Antibody variants against an Asgard thioredoxin-like protein

The target was a thioredoxin-like fold domain-containing protein from the Asgard group.

Target sequence: MSPGENTRTEKILYLVTQPGCVNCPAAKAVVEEAFEDTDIPVETINLQEMDDDLEFRLLEEQVFIASTPSIIVDNGGDLKLLYSGEVPTVDGIRRELGVA

Starting antibody Fv, numbered sequentially along each chain: VH: QVQLVQSGAEVKKPGASVKVSCKASGYTSPPDLAHWVRQAPGQGLEWMGYILIATGITKYHQNFKDRVTMTRDTSISTAYMELSRLRSDDTAVYYCARSKGKPILAGILQYWGQGTTVTVSS VL: DIVMSQSPSSLSASVGDRVTITCKSSQSHREGSNFNLSLAWYQQKPGKSPKLLIYWISTRASGVPDRFSGSGSGTDFTLTISSLQPEDFATYYCQQMYLPPTFGQGTKLEIK

Co-folded model of the target and the binder:
């Protein structure tokens, strides 16, 4: 890891789940496969235990989650909801994150 | 238990403004979103916008963005909605509604005030 | 805005009946996104504010009797009352839960 490079490409992917979510295991498998060979951190978040700071940031940026699984990218502080209530394809989500 | 108490009925002339208040008590979890929804006589529900109580950040429906201002005073747990340049078709009951601020709960209108009747007549 | 269309607009039924109200959205996801809609149901009695019954399509709000159930996916959603009670006389609204929230026009349920 070169000094400064990871801080300048600060994408983090959040996979938001909840207990009893039927599609969440499939979404986790897709995300793990899509980014296993990348330096993009993937964080799985139980919605009921979501960090208050992240929750507040999502509301400030007017990102509402309507269903789980939800996939959110944090790009240097800019939050964007990419998928909600849907399991993406590996190729689809890689393209969204620019790692194809 | 969460309670939302709104200000009393208002009668206004076209062109005037109205400011409705909504005082909250009994809630346990910030951050909160205060939504405003109106209902014209005999009609359905129309969402006007929300304010994030902790910060004052607002989102207005496009139909109201030129005429509505939502504010809050956290020291007295009160949200406000002001609608300007009133016209007769603004006659409605105006509700405040609160959700807990969690992103997945933010669109869920769990707690409702009693409503404020605003009548706009010439 | 996503248009929510309820059917029927009014309904008469007897105590004990199974009642079904439907709600159809103009699209299955928010324009320009990969979002599937989620839905809430509200009950409103004359002169009163709305009361949340169901959210996330099928989750009952606290204190809501288990005779109320919700289902659906895509563009088609249903509220069911499995055994109608006298206190269920009301108007029912669906609401899609994404910004801007939009409501169906309502279904008035009358007791025969």
């Amino acid at each position: 890891m070169s000094p400064g490079e990871n801080t300048r490409t600060e994408k983090i992917l959040y996979l938001v789940t909840q207990p009893g979510c039927v599609n969440c295991p499939a979404a986790k498998a897709v995300v793990e496969e899509a980014f296993e060979d990348t330096d993009i951190p993937v964080e799985t978040i139980n919605l009921q235990e979501m960090d208050d700071d992240l929750e507040f940031r999502l509301l400030e940026e007017q990102v509402f989650i309507a269903s789980t699984p939800s996939i959110i990218v944090d790009n240097g502080g800019d939050l964007k909801l990419l998928y909600s209530g849907e399991v993406p394809t590996v190729d689809g989500i890689r393209r969204e994150l620019g790692v194809a | 238990q969460v309670q939302l108490v709104q200000s009393g009925a208002e009668v206004k002339k076209p062109g005037a403004s109205v400011k409705v208040s909504c005082k909250a008590s009994g809630y346990t979890s910030p951050p909160d979103l205060a939504h405003w929804v109106r209902q014209a006589p005999g009609q359905g529900l129309e969402w006007m916008g929300y304010i994030l109580i902790a910060t004052g950040i607002t989102k207005y429906h496009q139909n109201f963005k030129d005429r509505v201002t939502m504010t809050r005073d956290t020291s007295i747990s009160t949200a406000y909605m002001e609608l300007s340049r009133l016209r007769s078709d603004d006659t409605a009951v105006y509700y405040c509604a609160r959700s807990k601020g969690k992103p997945i709960l933010a669109g869920i209108l769990q707690y409702w005030g009693q409503g404020t009747t605003v009548t706009v007549s010439s | 805005d996503i248009v929510m269309s309820q059917s029927p607009s009014s309904l008469s039924a007897s105590v004990g009946d199974r009642v079904t109200i439907t709600c159809k959205s103009s699209q299955s996801h928010r324009e320009g996104s990969n979002f599937n809609l989620s839905l809430a149901w509200y009950q409103q009695k004359p002169g009163k504010s709305p009361k949340l019954l169901i959210y996330w399509i099928s989750t009952r709000a606290s204190g809501v009797p288990d005779r109320f159930s919700g289902s659906g996916s895509g563009t088609d959603f249903t509220l069911t009352i499995s055994s109608l009670q006298p206190e269920d006389f009301a108007t029912y609204y669906c609401q899609q839960m994404y910004l801007p929230p939009t409501f169906g026009q309502g279904t008035k349920l009358e007791i025969k």

All structures and outcomes described here were computed, and none rests on a measured affinity.

1. With lysine in place of heavy-chain Leu52 and aspartate in place of light-chain Asn34, predicted affinity decreased relative to the parent, here the starting design. Leu52 had rested against target Phe56, while Asn34 had only grazed target Leu82, Glu86 and Glu96. The variant could not be placed reliably on the target. Losing a nonpolar contact and bringing a negative charge near glutamates were both plausible costs, but their effects could not be separated. Neither change was kept.

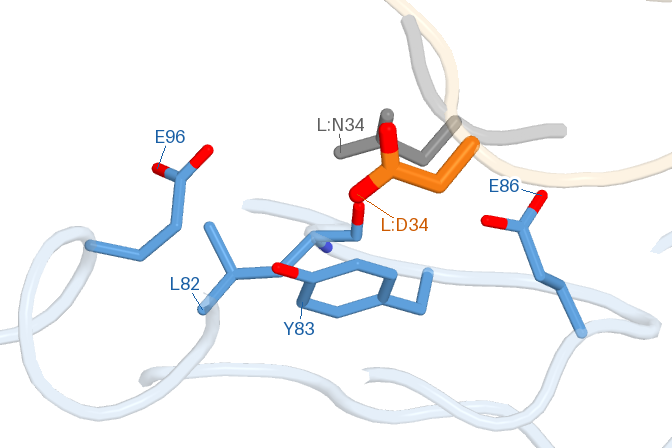
Aspartate (orange) in place of light-chain Asn34 (gray), overlaid on the parent's pose near target Leu82, Glu86 and Glu96 (blue). The close-ups each come from a single predicted structure, whose polar contacts are dashed; a bond that most other predictions lack is treated as absent in the text.

2. Tyrosine in place of heavy-chain Lys102 was predicted to diminish binding. The lysine had lain against target Glu55 and formed a salt bridge with it. No dependable pose emerged for the variant, but a neutral ring cannot supply that charge pairing, which probably accounted for the loss. Lys102 stayed.

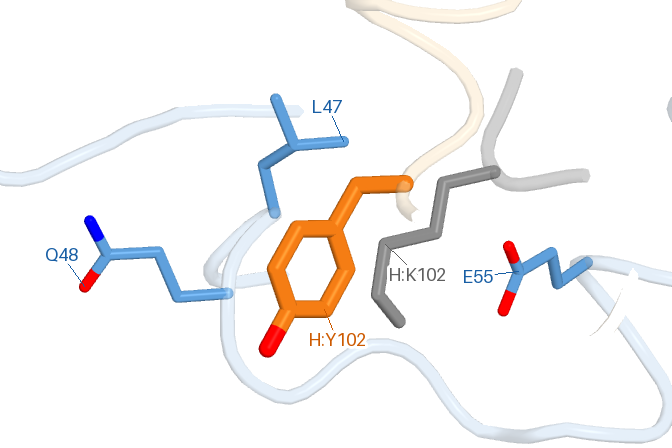
Tyrosine in place of heavy-chain Lys102, with target Leu47, Gln48 and Glu55.

3. The variant with proline in place of light-chain Asn34 was expected to be a weaker binder and was set aside. The asparagine's marginal contacts with target Leu82, Glu86 and Glu96 offered little explanation, and the new pose was uncertain. Proline restricts the backbone and removes its amide hydrogen, so it may have distorted the first light-chain loop, CDR-L1.

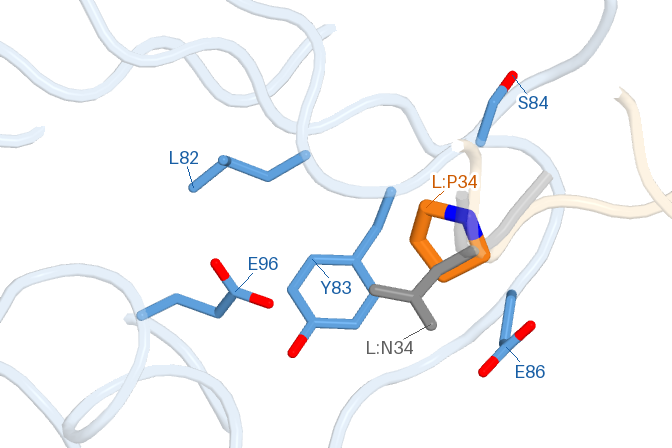
Proline in place of light-chain Asn34, overlaid on the parent's pose near target Leu82, Glu86 and Glu96.

4. Tyrosine in place of heavy-chain Ala106 was predicted to be damaging. This CDR-H3 alanine had touched target Phe64, a ring also met by heavy-chain Leu33 and Tyr50 and light-chain Leu99. The tyrosine's contacts could not be established, but a methyl group probably fitted this crowded spot where a second large ring did not. Alanine was retained.

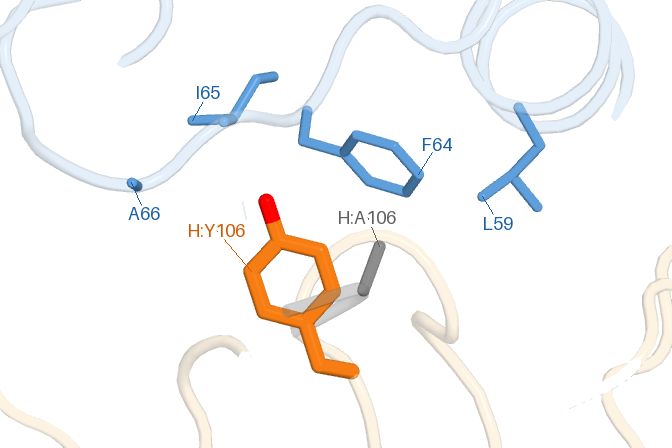
Tyrosine in place of heavy-chain Ala106, with target Leu59, Phe64, Ile65 and Ala66.

5. Glutamine in place of heavy-chain Leu52, together with phenylalanine in place of heavy-chain Gly101, reduced predicted binding. In the parent, Leu52 had contacted target Phe56, and Gly101 had just reached Glu55 and Leu59 on the same target helix. The variant had no trustworthy pose. A polar amide may have suited the aromatic surface poorly, or the added ring may have disturbed CDR-H3. Both changes were dropped.

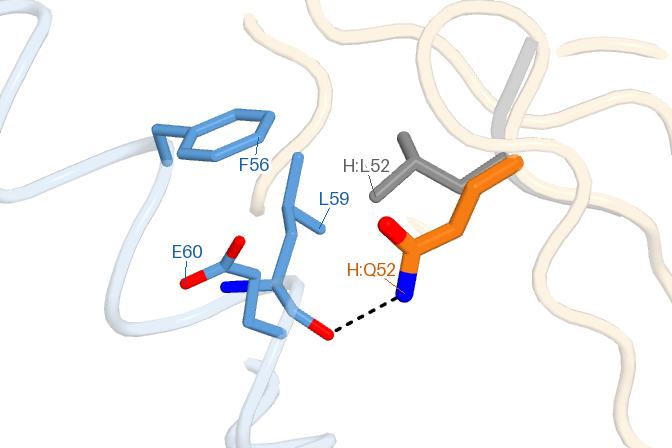
Glutamine in place of heavy-chain Leu52, with target Phe56, Leu59 and Glu60.

6. With glycine in place of heavy-chain Pro103, predicted affinity decreased. The proline ring had nestled among target Glu55, Leu58 and Ile65. Although the new arrangement remained unresolved, glycine would be expected both to give up that packing and to loosen the loop, making the bound shape costlier to adopt. The parent kept its proline.

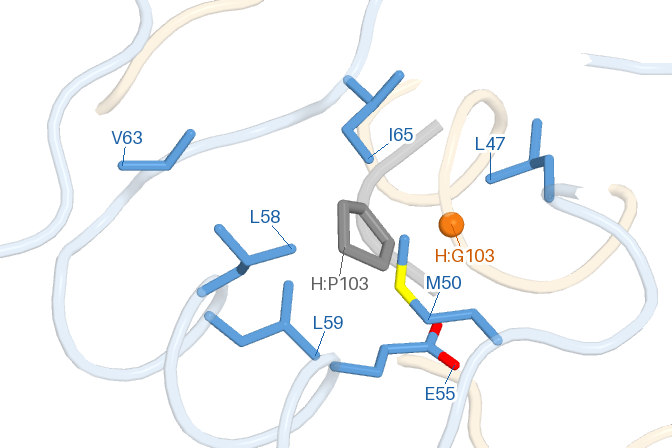
Glycine in place of heavy-chain Pro103, with target Glu55, Leu58, Leu59 and Ile65.

7. Isoleucine in place of light-chain Ser38 was predicted to diminish binding and was not carried forward. The serine had sat against target Ala66, whereas the isoleucine could not be located with confidence. Its larger, branched side chain may have prevented a close approach to this target strand, even though the neighbouring alanine was nonpolar.

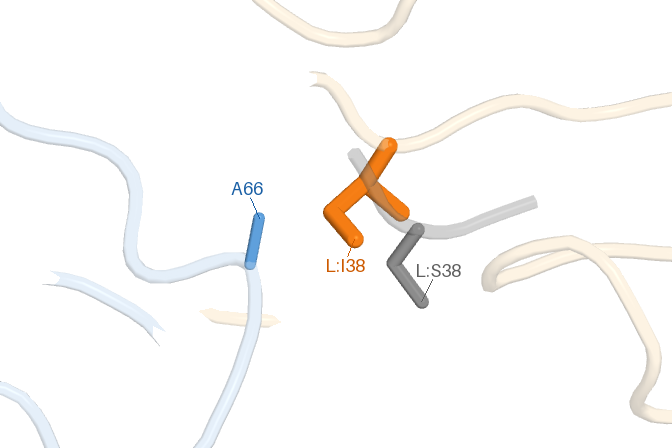
Isoleucine in place of light-chain Ser38, with target Ala66.

8. Asparagine in place of light-chain Phe35 and isoleucine in place of light-chain Asn36 together improved predicted binding. Phe35 had covered target Leu81, Tyr83 and Ser84, while the new Asn35 made a hydrogen bond to the backbone of target Gly85. Position 36 remained peripheral, brushing target Ala66 and Gly85 before and only Ala66 afterwards. The pose also shifted: light-chain Ser38 formed a main-chain hydrogen bond with the backbone of target Ala66, light-chain Met97 met target Phe64, and heavy-chain Ile57 reached target Gln62. The benefit may therefore have come partly from a reseating of the whole interface. This variant became the parent.

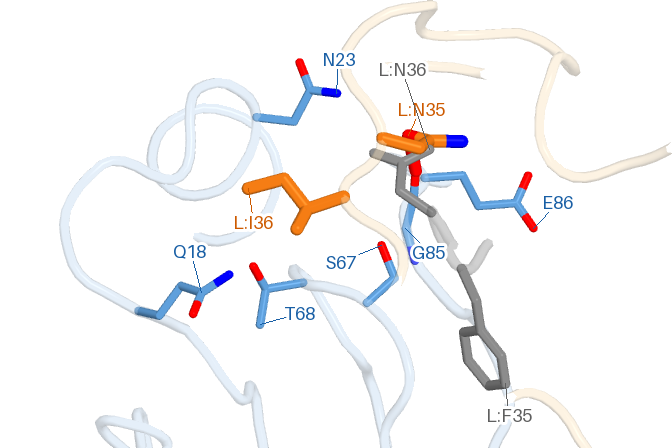
Asparagine and isoleucine in place of light-chain Phe35 and Asn36, with the earlier binder overlaid on the new pose near target Ser67, Thr68 and Gly85.

9. Restoring phenylalanine in place of light-chain Asn35 decreased predicted affinity. The hydrogen bond to target Gly85 disappeared, the ring only skimmed target Ser84, and heavy-chain Ile57 lost touch with target Gln62. Because light-chain Ile36 was still present, the comparison indicated that asparagine itself contributed in this parent, and it was kept.

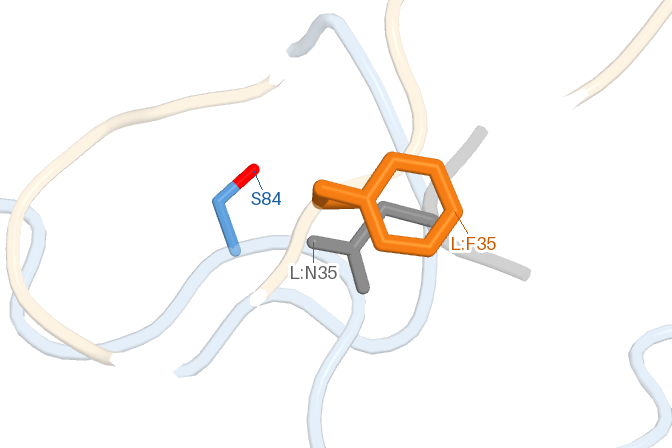
Phenylalanine in place of light-chain Asn35, with the parent overlaid on the new pose near target Ser84.

10. Proline in place of light-chain Leu99 was predicted to be severely damaging. This CDR-L3 leucine had formed part of the nonpolar surround of target Phe64, and without it no reliable pose was obtained. Proline has less reach and a more constrained backbone, so it may have spoiled the packing, the loop's shape or both. Leucine remained.

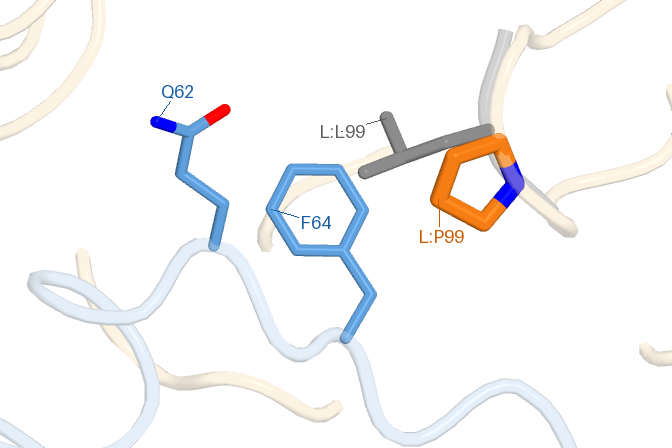
Proline in place of light-chain Leu99, with target Gln62 and Phe64.

11. A variant with tyrosine in place of both heavy-chain Ile57 and light-chain Ile36 was expected to be a much weaker binder and was discarded. Ile57 had leaned on target Glu60 and Gln62, while Ile36 had made only glancing contact with target Ala66. The modelled complex was too uncertain to assign new contacts. Either ring might have been too bulky for its site, but neither was tested alone.

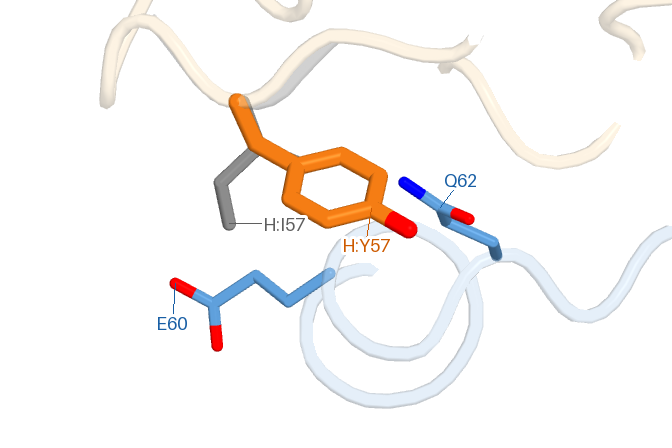
Tyrosine in place of heavy-chain Ile57, overlaid on the parent's pose near target Glu60 and Gln62.

12. Serine in place of heavy-chain Ile104 was predicted to boost binding. Isoleucine had contacted target Leu47 and Ile65, and serine kept only Leu47. Elsewhere, light-chain Tyr98 gained packing and a hydrogen bond with target Ser84, while light-chain Met97 eased away from target Phe64. The smaller side chain may have let the antibody settle differently, trading local nonpolar contact for a polar interaction on the other chain. The change passed into the new parent.

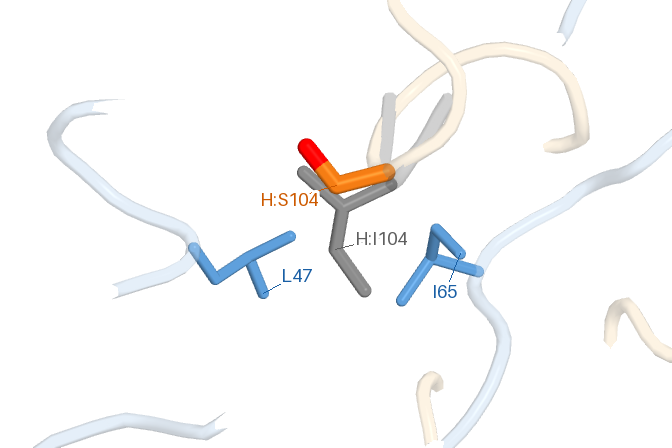
Serine in place of heavy-chain Ile104, with target Leu47 and Ile65.

13. When proline in place of light-chain Leu99 was tried in this parent, predicted binding was sharply reduced. Like leucine, the proline lay against target Phe64, but neighbouring light-chain Tyr98 lost its hydrogen bond to target Ser84. Merely touching the ring thus seemed insufficient, and altered CDR-L3 geometry would fit both proline results. The change was again rejected.

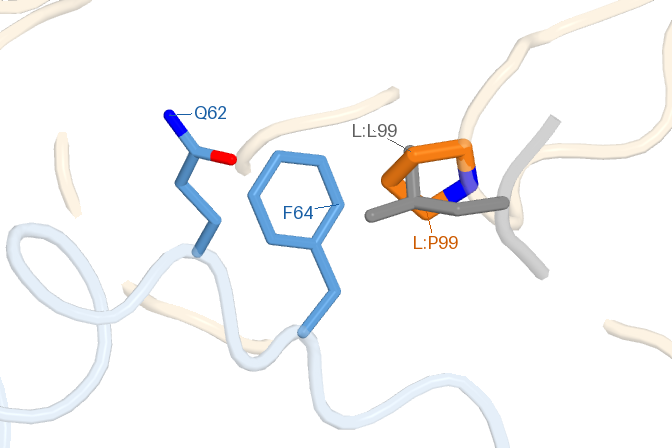
Proline in place of light-chain Leu99, beside target Gln62 and Phe64.

14. Phenylalanine in place of light-chain Asn35, now alongside heavy-chain Ser104, left predicted binding essentially unchanged. The parent's asparagine had packed against target Gly85 and made hydrogen bonds to its backbone and to target Asn23. Phenylalanine instead bonded through its own backbone to target Ser67, which may have compensated. The preference for asparagine therefore appeared to depend on the rest of the interface. With no clear gain, the parent stood.

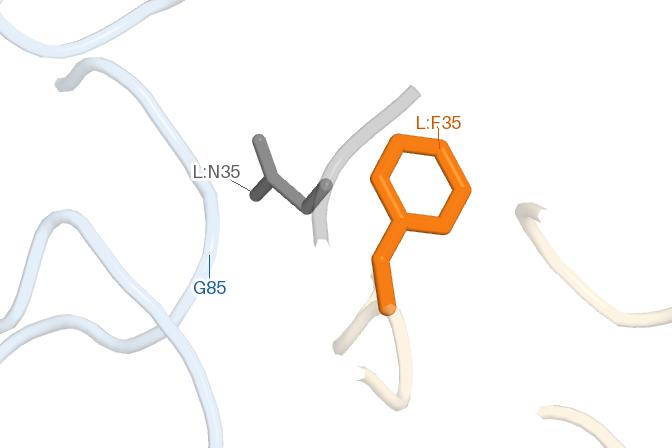
Phenylalanine in place of light-chain Asn35, with the parent overlaid on the new pose near target Gly85.

15. With tryptophan in place of light-chain Met97, predicted affinity decreased. Methionine had scarcely reached target Phe64 and Ala66, whereas the indole packed against Phe64, and heavy-chain Tyr50 gained a hydrogen bond to target Gln62. However, light-chain Tyr98 lost its packing with target Ser84. Accommodating the large ring may have cost more than the new contacts returned, and methionine was retained.

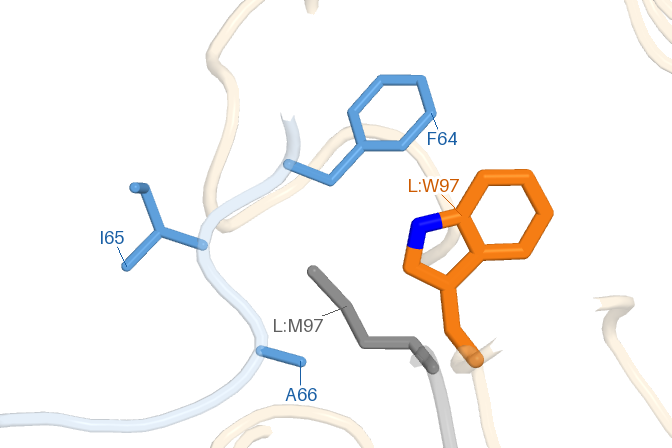
Tryptophan in place of light-chain Met97, with target Phe64, Ile65 and Ala66.

16. Alanine in place of heavy-chain Pro31 was predicted to be advantageous. Both residues rested on target Phe56, so the local contact did not explain the difference. Farther away, heavy-chain Tyr50 gained a hydrogen bond to target Gln62, and light-chain Trp56 came against target Ile65. Releasing proline's constraint on CDR-H1 may have allowed a closer overall fit. Alanine was carried forward.

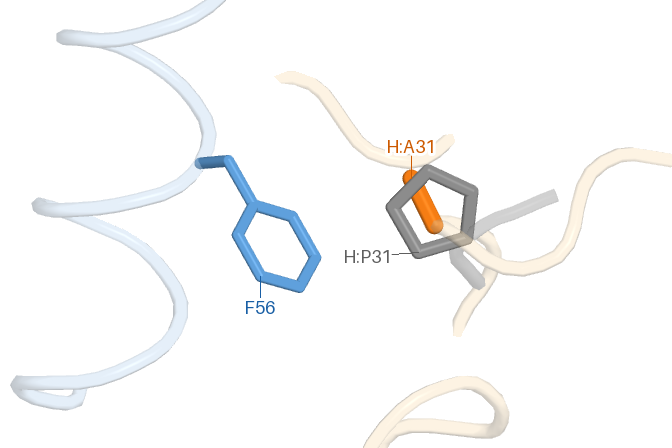
Alanine in place of heavy-chain Pro31, with target Phe56.

Variant 16 was the best design overall and was expected to be a far stronger binder than the start, with a confidently modelled interface. It combined heavy-chain Ala31 and Ser104 with light-chain Asn35 and Ile36.

Final sequence: VH: QVQLVQSGAEVKKPGASVKVSCKASGYTSPADLAHWVRQAPGQGLEWMGYILIATGITKYHQNFKDRVTMTRDTSISTAYMELSRLRSDDTAVYYCARSKGKPSLAGILQYWGQGTTVTVSS VL: DIVMSQSPSSLSASVGDRVTITCKSSQSHREGSNNILSLAWYQQKPGKSPKLLIYWISTRASGVPDRFSGSGSGTDFTLTISSLQPEDFATYYCQQMYLPPTFGQGTKLEIK

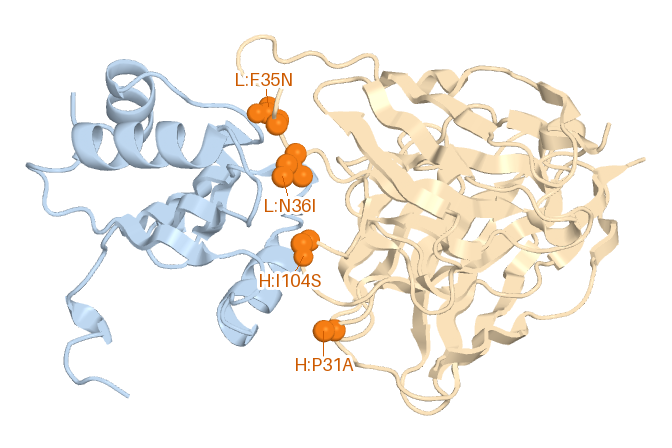
The final complex, with the target in pale blue, the binder in pale orange and the side chains that differ from the start as orange spheres.

The predictions favored a nonpolar surround for target Phe64, supplied by heavy-chain Leu33, Tyr50 and a small Ala106 together with light-chain Leu99. Along the target helix, compact heavy-chain Ala31, Ala54 and Thr55 met Phe56, while aliphatic heavy-chain Leu52 and Ile57 covered target Leu59, Glu60 and Gln62. CDR-H3 fared best with a positive Lys102 opposite target Glu55, a rigid Pro103 against target Leu58 and Ile65, and a small Ser104 beside target Leu47.

In the light chain, the predictions favored a close approach to the target strand from Ala66 to Thr68, with backbone hydrogen bonds from Ile36 and a small Ser38. Aromatic light-chain Trp56 lay over target Ile65 and its neighbours, and light-chain Tyr98 both packed against and bonded to target Ser84. Light-chain Asn35 matched or bettered phenylalanine, depending on the parent.

The changes to avoid, on these predictions, were proline at light-chain 34 and especially 99, added bulk at heavy-chain 106 or light-chain 38 and 97, and loss of heavy-chain Lys102 or Pro103. Polar residues at heavy-chain 52 and tyrosines at heavy-chain 57 and light-chain 36 were also suspect, although they were seen only in paired changes.